The starting design was an antibody Fv set against a DUF2283 domain-containing protein. Nothing here was measured in a lab: the structures were computed, and so was every verdict.

Target: MNSVRITYDSEGDTLYISFGQPRGGTGYQISDQILLRLEPAGCVPVGLTIFNFLHHINSGQGIELDDVDDDLATALASKPVSQFLRVRKHNGKLAAYLREPSLREAVST

Starting heavy (HC) and light (LC) variable domains: VH: QVQLVQSGAEVKKPGSSVKVSCKASGYTSTNYWINWVRQAPGQGLEWIGQIYAGNGETNYNAKFQGRVTITVDKSTTTAYMELSSLRSEDTAVYFCAGTKGPYPNYPLRYWGQGTTVTVSS VL: DIQMTQSPSSLSASVGDRVTITCKASQDIDGFLAWYQQKPGKAPKFLIYYAFILKWGVPDRFSGSGSGTDFTLTISSLQPEDFATYFCQQYDSFPFTFGQGTKLEIK

Predicted starting complex, target first:
């Protein structure tokens, strides 16, 4: 769980983050910009995909999240995911903010 | 639904040991930690340590290192906390508390009912 | 160890009041702070994690805020069942540490 792999597709402006060994999971499109993959039986994050990555990180705007249940909220608040997303309340809903130093650094190298 | 059920109250003499059990039910995997927290009469909460149900990995509060041993029996889904060289200051209610998921830095989501340990001469 | 300091230590309030309890960490804990409610003779009850996320089933009159070192728990309209002792807890680093508690009493 502590190993993190980051891959950036510059042609599609898509960031892929894998937590631990590559493995299958259930994908939850929690916004147009964020896909969070969990192990099938719980709240354990296995991957995070951020679409339109540079667009959103450069804007600094929060990404409103949809349909976040207890398992998704637990995963979003976990240490692995919190390294890359800061979750806050915005207009009565959850919103994700990209943690600029960590993510911008990852795509520079 | 996760439930944690602890063993009954204990009365102990100084210098002896106590072993408290915490039986977990309702977890669908071993991807969780059982934490131990105590509360002396009229006092706040003090974290003792934790164990991972999956592999028995432990983290201890250094204050208790050398006197505490936390174990888990996977076959019975029961965690144990043994505290040795008991002193009157160890008189407290001892709680077990479980996480939702495998990360050790998770909040204490599920709580046992508590086990009163009284240490007196 | 990270010291967690709550204030006030106790307060009296009436049903319907808005109350705010604060919790200060001795160093930056990001948002890794939980709130618990405890009634006499009972185990603590988990309310809030990651400073602001309510556990499923906790009434929305409870809210949390803060990050870094300064955190608050707010109850927007007290109900009779809310009179209890409240604890904050950091889970950023070991050992986990708790605030000393805030006793909320009926006026």
């Amino acid at each position: 769980m502590n190993s993190v792999r980051i891959t950036y597709d510059s042609e599609g402006d898509t960031l892929y983050i894998s937590f631990g060994q590559p493995r299958g999971g259930t994908g939850y499109q929690i916004s147009d910009q964020i896909l969070l993959r969990l192990e099938p039986a719980g709240c354990v994050p296995v991957g995070l995909t951020i679409f339109n990555f540079l667009h959103h990180i450069n804007s600094g705007q929060g990404i409103e999240l949809d349909d976040v249940d207890d398992d998704l909220a637990t995963a979003l608040a976990s240490k692995p995911v919190s390294q890359f997303l800061r979750v806050r309340k915005h207009n009565g809903k959850l919103a994700a903010y990209l943690r600029e130093p960590s993510l911008r650094e990852a795509v520079s190298t | 639904q996760v439930q944690l059920v602890q063993s009954g109250a204990e009365v102990k003499k100084p210098g002896s040991s106590v072993k408290v059990s915490c039986k977990a039910s309702g977890y669908t995997s071993t991807n969780y930690w059982i934490n131990w927290v105590r509360q002396a009469p009229g006092q706040g909460l003090e974290w003792i340590g934790q164990i991972y149900a999956g592999n028995g990995e432990t983290n201890y509060n250094a204050k208790f290192q050398g006197r505490v041993t936390i174990t888990v029996d996977k076959s019975t889904t029961t965690a144990y906390m043994e505290l040795s060289s008991l002193r009157s200051e160890d008189t407290a209610v001892y709680f077990c508390a479980g996480t939702k998921g495998p990360y050790p830095n998770y909040p204490l989501r599920y709580w046992g009912q508590g086990t009163t340990v009284t240490v007196s001469s | 160890d990270i010291q967690m300091t709550q204030s006030p230590s106790s307060l009296s309030a009436s049903v319907g009041d808005r109350v705010t309890i604060t919790c200060k960490a001795s160093q930056d804990i990001d948002g890794f702070l939980a709130w618990y409610q405890q009634k006499p003779g009972k185990a603590p009850k988990f309310l809030i994690y990651y400073a602001f996320i309510l556990k499923w089933g906790v009434p929305d009159r409870f809210s949390g805020s803060g990050s870094g070192t300064d955190f608050t728990l707010t109850i927007s309209s007290l109900q009779p069942e809310d009179f209890a002792t409240y604890f904050c807890q950091q889970y950023d680093s070991f050992p986990f540490t708790f605030g000393q508690g805030t006793k909320l009493e009926i006026k």

Numbering runs sequentially along each chain, not by an antibody scheme. Residues marked HC or LC are the binder's; unmarked ones are the target's.

CDR-H3 lay across the target's loop and helical surface. HC Lys100 formed salt bridges with Asp70 and Asp71, and HC Tyr103 rested against Pro45 and Pro80. The light chain met a more basic region, with LC Asp30 pairing with Arg86 and Arg99, LC Asp92 holding Lys79, and LC Phe52 lying on the strands.

## Candidate 1: HC 100 and LC 30

The modeled complex suggested that HC p.Lys100His/LC p.Asp30Asn greatly loosened binding relative to the starting design. Both original residues made salt bridges, which a mostly neutral histidine and an uncharged asparagine would struggle to replace. No reliable pose emerged, and the blame could not be divided between the mutations.

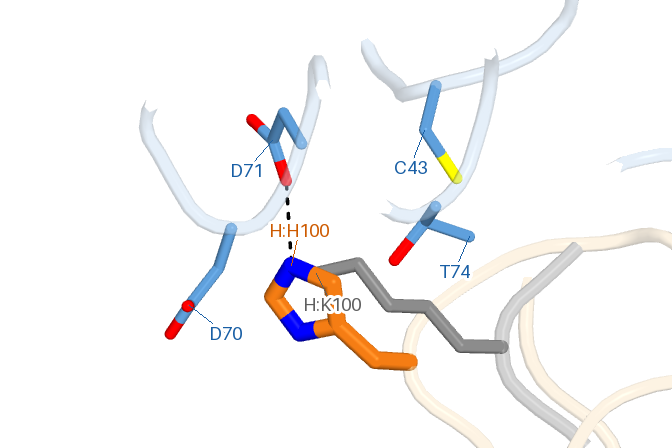
HC p.Lys100His beside target Cys43, Asp70, Asp71 and Thr74, with the old side chain gray, the new one orange and the target blue. These views use one predicted model apiece and draw its polar contacts as dashes; the discussion ignores those that don't recur across predictions.

## Candidate 2: LC 52

For LC p.Phe52Tyr, predicted binding was much weaker than for the current lead, still the starting design. The phenylalanine had nestled against Val87, Arg88, Lys89 and Leu94. With tyrosine the complex could not be placed confidently, perhaps because the added hydroxyl found neither room nor a partner.

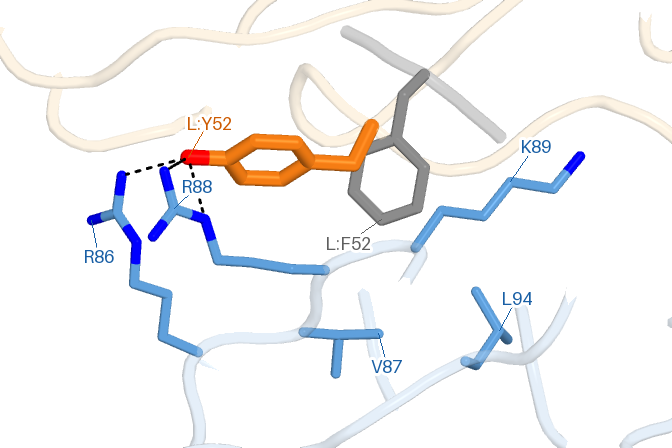
LC p.Phe52Tyr with target Arg86, Val87, Arg88, Lys89 and Leu94.

## Candidate 3: LC 31

The way I read the prediction, LC p.Gly31Asp was a gain for binding, and it became the current lead. The glycine had no stable contact, whereas the aspartate formed salt bridges with Arg86, Arg88 and Arg99. LC Asp30 gave up Arg86, but LC Ser67 hydrogen-bonded to it. Extra negative charge plausibly suited this arginine cluster.

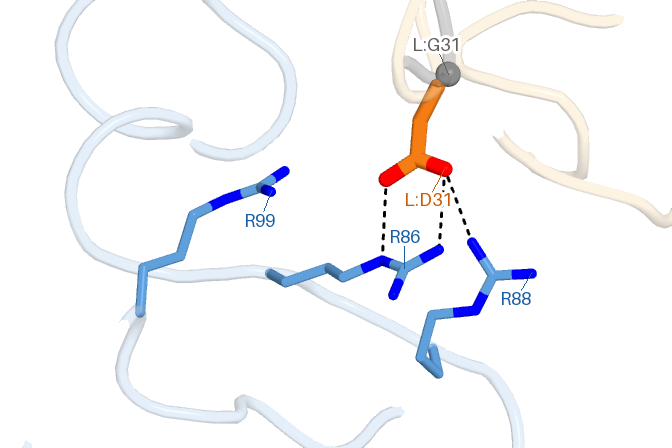
LC p.Gly31Asp with target Arg86, Arg88 and Arg99.

## Candidate 4: HC 105 and LC 32

Modeling suggested that HC p.Asn105Gln/LC p.Phe32Asp loosened binding sharply against the current lead. Both original residues leaned on Lys79, and the variant had no dependable pose. An acid beside a lysine sounds attractive, but it may have cost aromatic packing against the lysine's aliphatic stem. Neither mutation was tested alone.

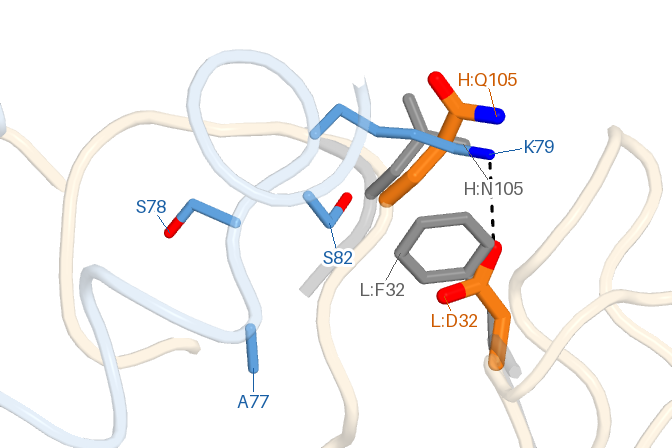
HC p.Asn105Gln/LC p.Phe32Asp with target Ala77, Ser78, Lys79 and Ser82.

## Candidate 5: HC 103

The HC p.Tyr103Leu variant was computed to bind far less strongly than the current lead. Tyrosine had spanned Met1, Pro45, Ser78 and Pro80, while leucine only grazed Ser78 and Pro80. With the loop as it then stood, the smaller side chain apparently could not fill that space.

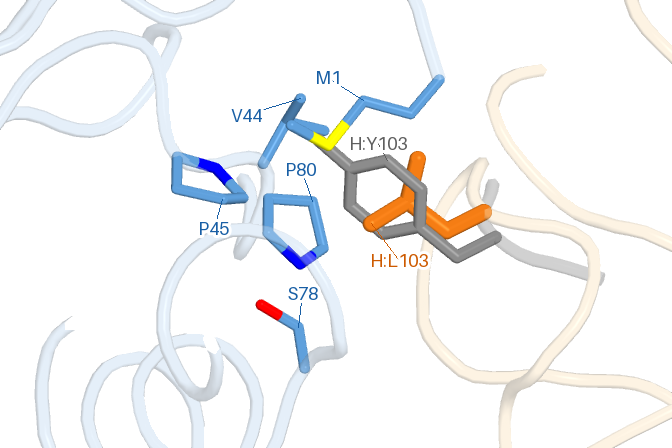
HC p.Tyr103Leu with target Met1, Val44, Pro45, Ser78 and Pro80.

## Candidate 6: LC 53

As I see it, LC p.Ile53Tyr was a large predicted loss. Isoleucine had only brushed Ala73 and Ala77, so there was little contact to lose, yet the variant's placement was uncertain. Crowding against the helix is possible, but the contacts did not establish a cause.

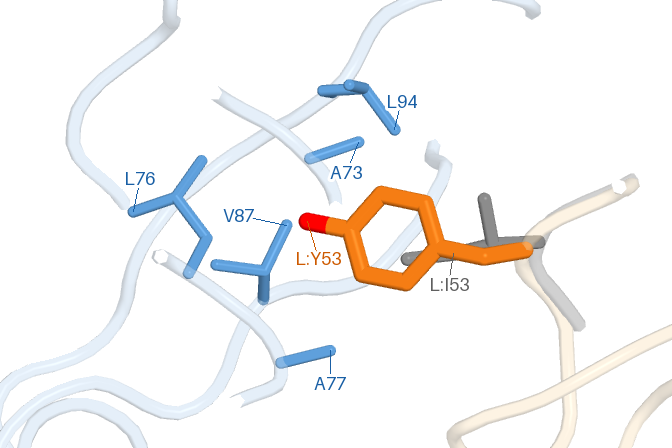
LC p.Ile53Tyr with target Ala73, Leu76, Ala77, Val87 and Leu94.

## Candidate 7: HC 31

The model suggested that HC p.Asn31Ser left binding about unchanged, so the current lead stayed. Asparagine had skimmed Glu39, and serine made no lasting contact, as one might expect at the rim of an interface.

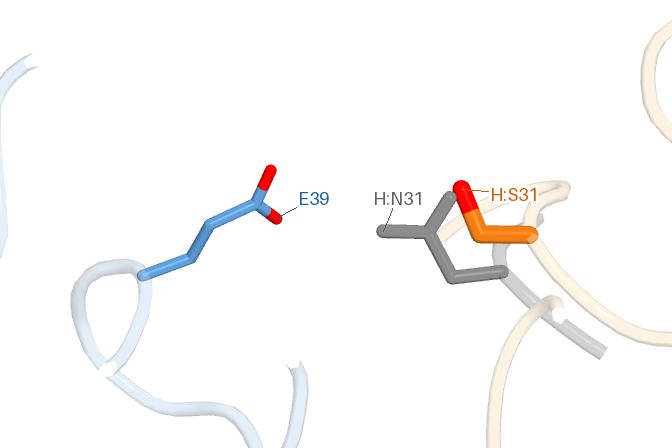
HC p.Asn31Ser with target Glu39.

## Candidate 8: LC 30 and LC 50

With LC p.Asp30Ser/p.Tyr50Thr, expected binding fell far below the current lead's, and no credible pose remained. The mutations removed both the charge that paired with Arg99 and the ring that covered Ala77 and Val87. Either could have mattered.

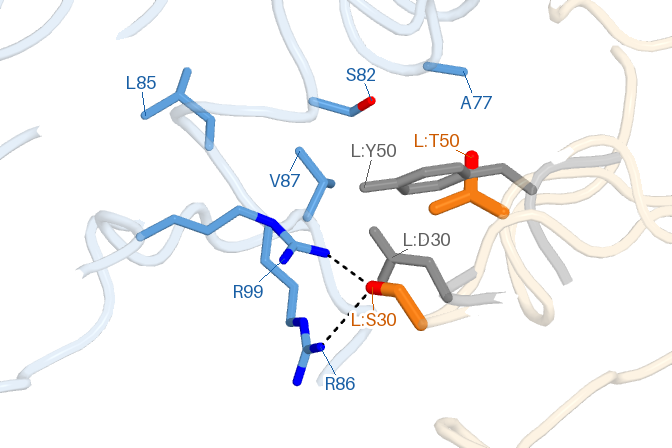
LC p.Asp30Ser/p.Tyr50Thr with target Ala77, Ser82, Leu85, Arg86, Val87 and Arg99.

## Candidate 9: LC 92

I read LC p.Asp92Pro as a heavy loss in predicted binding. Aspartate had gripped Lys79 through a salt bridge and a backbone hydrogen bond. Proline has no charge and constrains the backbone, so it may have spoiled both, though the pose was too uncertain to tell.

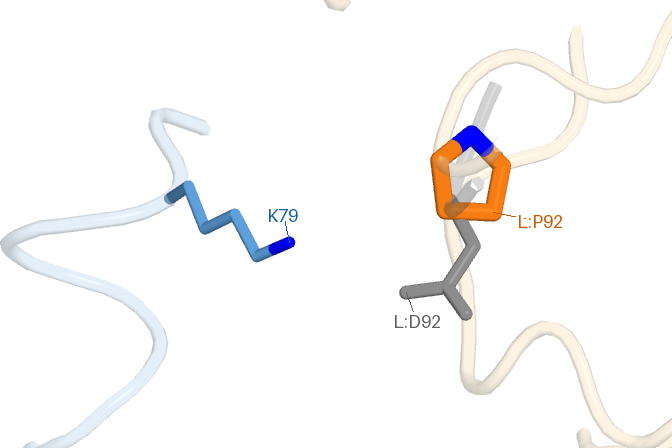
LC p.Asp92Pro with target Lys79.

## Candidate 10: HC 106 and LC 50

The modeled complex suggested that HC p.Tyr106Pro/LC p.Tyr50Trp weakened binding severely. HC Tyr106 had lain on Thr74 and Ser78, and LC Tyr50 on Ala77 and Val87. The variant never settled into a trustworthy pose. Proline could have distorted CDR-H3, or tryptophan could have been too bulky.

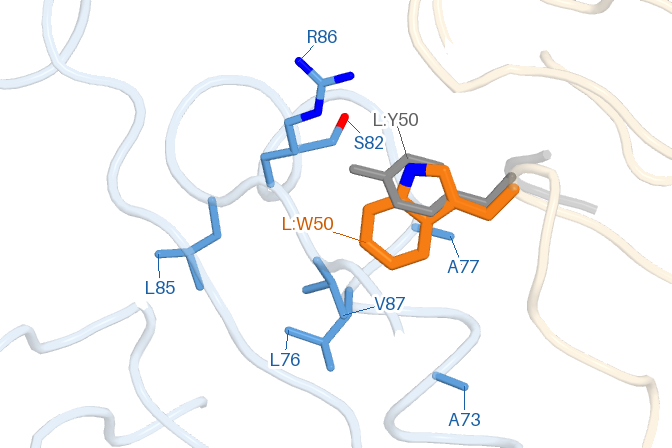
LC p.Tyr50Trp with target Ala73, Leu76, Ala77, Ser82, Leu85, Arg86 and Val87.

## Candidate 11: HC 102

The HC p.Pro102Gly variant was predicted to bind more strongly and became the current lead. Proline's packing on Val44 gave way to a backbone-to-backbone hydrogen bond with Gly42. Glycine supplies an amide hydrogen and flexibility that proline lacks, which probably let the loop reseat.

HC Tyr106 also gained a hydrogen bond to the Cys43 backbone, and LC Tyr50 one to Ser82. Meanwhile HC Lys100 left Thr74, and HC Tyr103 left Ser78.

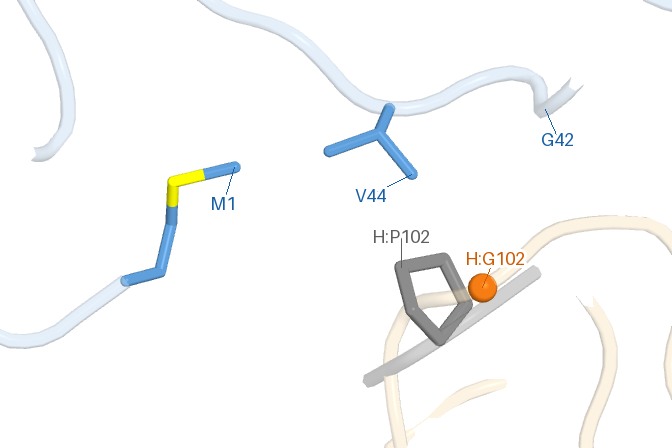
HC p.Pro102Gly with target Met1, Gly42 and Val44.

## Candidate 12: LC 92

To my eye, LC p.Asp92Tyr was a predicted loss against the current lead. Tyrosine kept the backbone hydrogen bond to Lys79 but swapped the salt bridge for packing. This suggests that the charge mattered, while the retained backbone bond may explain why it fared less badly than proline.

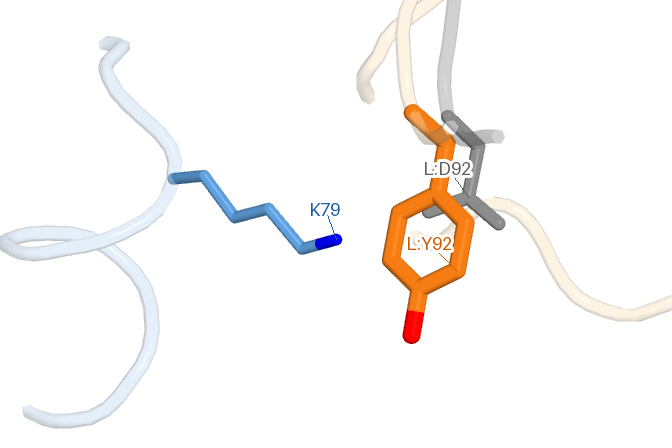
LC p.Asp92Tyr with target Lys79.

## Candidate 13: HC 31 and HC 105

Modeling suggested that HC p.Asn31Ser/p.Asn105Tyr tightened binding, making it the current lead. HC Asn31, by then resting on Gly42, became a serine that lightly touched Glu39, Ala41, Gly42 and Val44. HC Tyr105 packed on Lys79 as asparagine had, presumably with a broader face. The serine's earlier neutral result hints at the tyrosine, but the background had changed, so the credit stays with the pair.

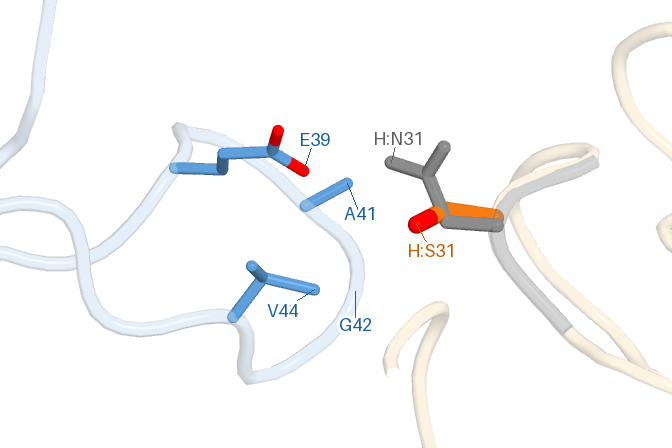
HC p.Asn31Ser with target Glu39, Ala41, Gly42 and Val44.

## Candidate 14: HC 103 and HC 109

For HC p.Tyr103Leu/p.Arg109Gln, computed binding was stronger than the current lead's, and both mutations were kept. Tyrosine had been lying on Lys79 and Pro80, while leucine settled against the nonpolar Val44, Pro45 and Pro80. Glutamine lost the arginine's salt bridge to Asp70 and hydrogen bond to Thr74, with no steady replacement.

The same leucine had fared badly in candidate 5. The intervening CDR-H3 mutations may have repositioned it, or HC Gln109 may have helped indirectly; this pair could not distinguish those explanations.

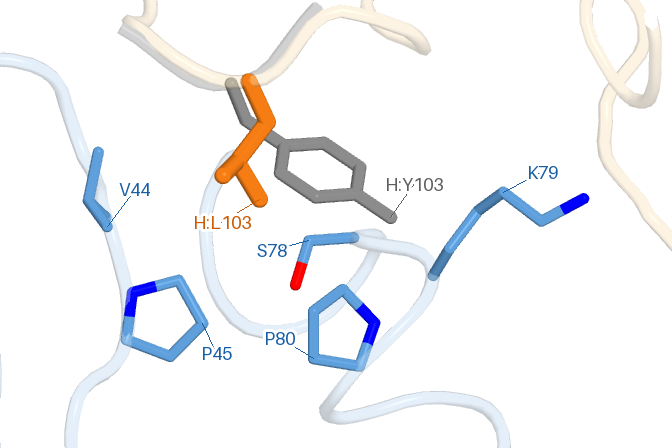
HC p.Tyr103Leu with target Val44, Pro45, Ser78, Lys79 and Pro80.

## Candidate 15: LC 49

The way I see it, LC p.Tyr49Trp was roughly a non-event for predicted binding, and it was not kept. Tryptophan added Ala73 to tyrosine's contacts with Thr74 and Ala77, and CDR-H1 gained contact with Ala41. However, HC Lys100 and HC Tyr106 lost Cys43, and LC Tyr50 lost Ser82, so the changes perhaps cancelled out.

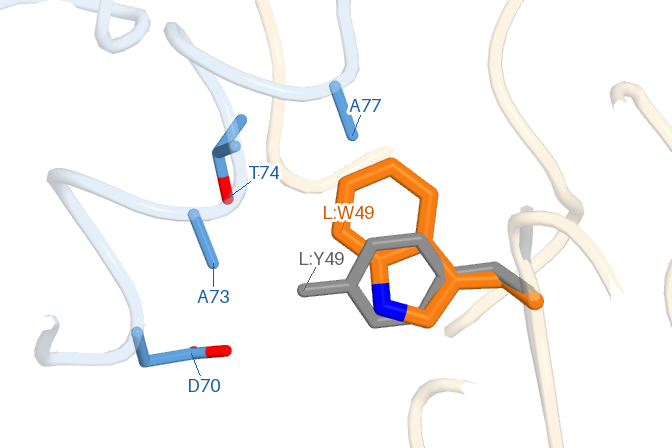
LC p.Tyr49Trp with target Asp70, Ala73, Thr74 and Ala77.

## The final design

Candidate 14 was the overall best, carrying HC p.Asn31Ser/p.Pro102Gly/p.Tyr103Leu/p.Asn105Tyr/p.Arg109Gln and LC p.Gly31Asp. Its interface was modeled with confidence, and its predicted binding was far better than the starting design's.

Final sequences: VH: QVQLVQSGAEVKKPGSSVKVSCKASGYTSTSYWINWVRQAPGQGLEWIGQIYAGNGETNYNAKFQGRVTITVDKSTTTAYMELSSLRSEDTAVYFCAGTKGGLPYYPLQYWGQGTTVTVSS VL: DIQMTQSPSSLSASVGDRVTITCKASQDIDDFLAWYQQKPGKAPKFLIYYAFILKWGVPDRFSGSGSGTDFTLTISSLQPEDFATYFCQQYDSFPFTFGQGTKLEIK

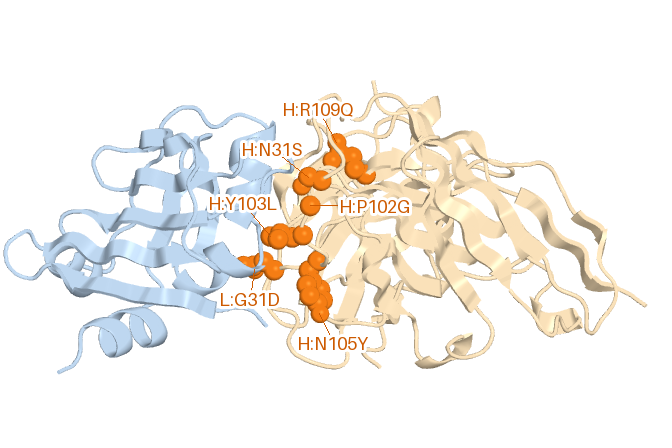
The whole final complex, with the target pale blue, the binder pale orange and side chains that differ from the start as orange spheres.

## What the predictions favored

The predictions favored acids facing the target's basic residues: LC Asp30 and LC Asp31 at the Arg86, Arg88 and Arg99 cluster, and LC Asp92 at Lys79. HC Lys100 supplied the opposite charge at Asp71, although it was never changed alone.

Aromatics carried much of the packing. LC Phe52 lay on the strands, LC Phe32 and HC Tyr105 met Lys79, and HC Tyr106, LC Tyr49 and LC Tyr50 covered the stretch around Thr74 to Ser78. At the Gly42 loop, the models preferred glycine at HC 102, with leucine at HC 103 succeeding only alongside the other heavy-chain mutations.

The mutations to avoid were tyrosine at LC 52 or LC 53, and proline or tyrosine at LC 92. Pairs that removed a charge or ring at HC 100, HC 106, LC 30, LC 32 or LC 50 also fared poorly, without identifying a single culprit.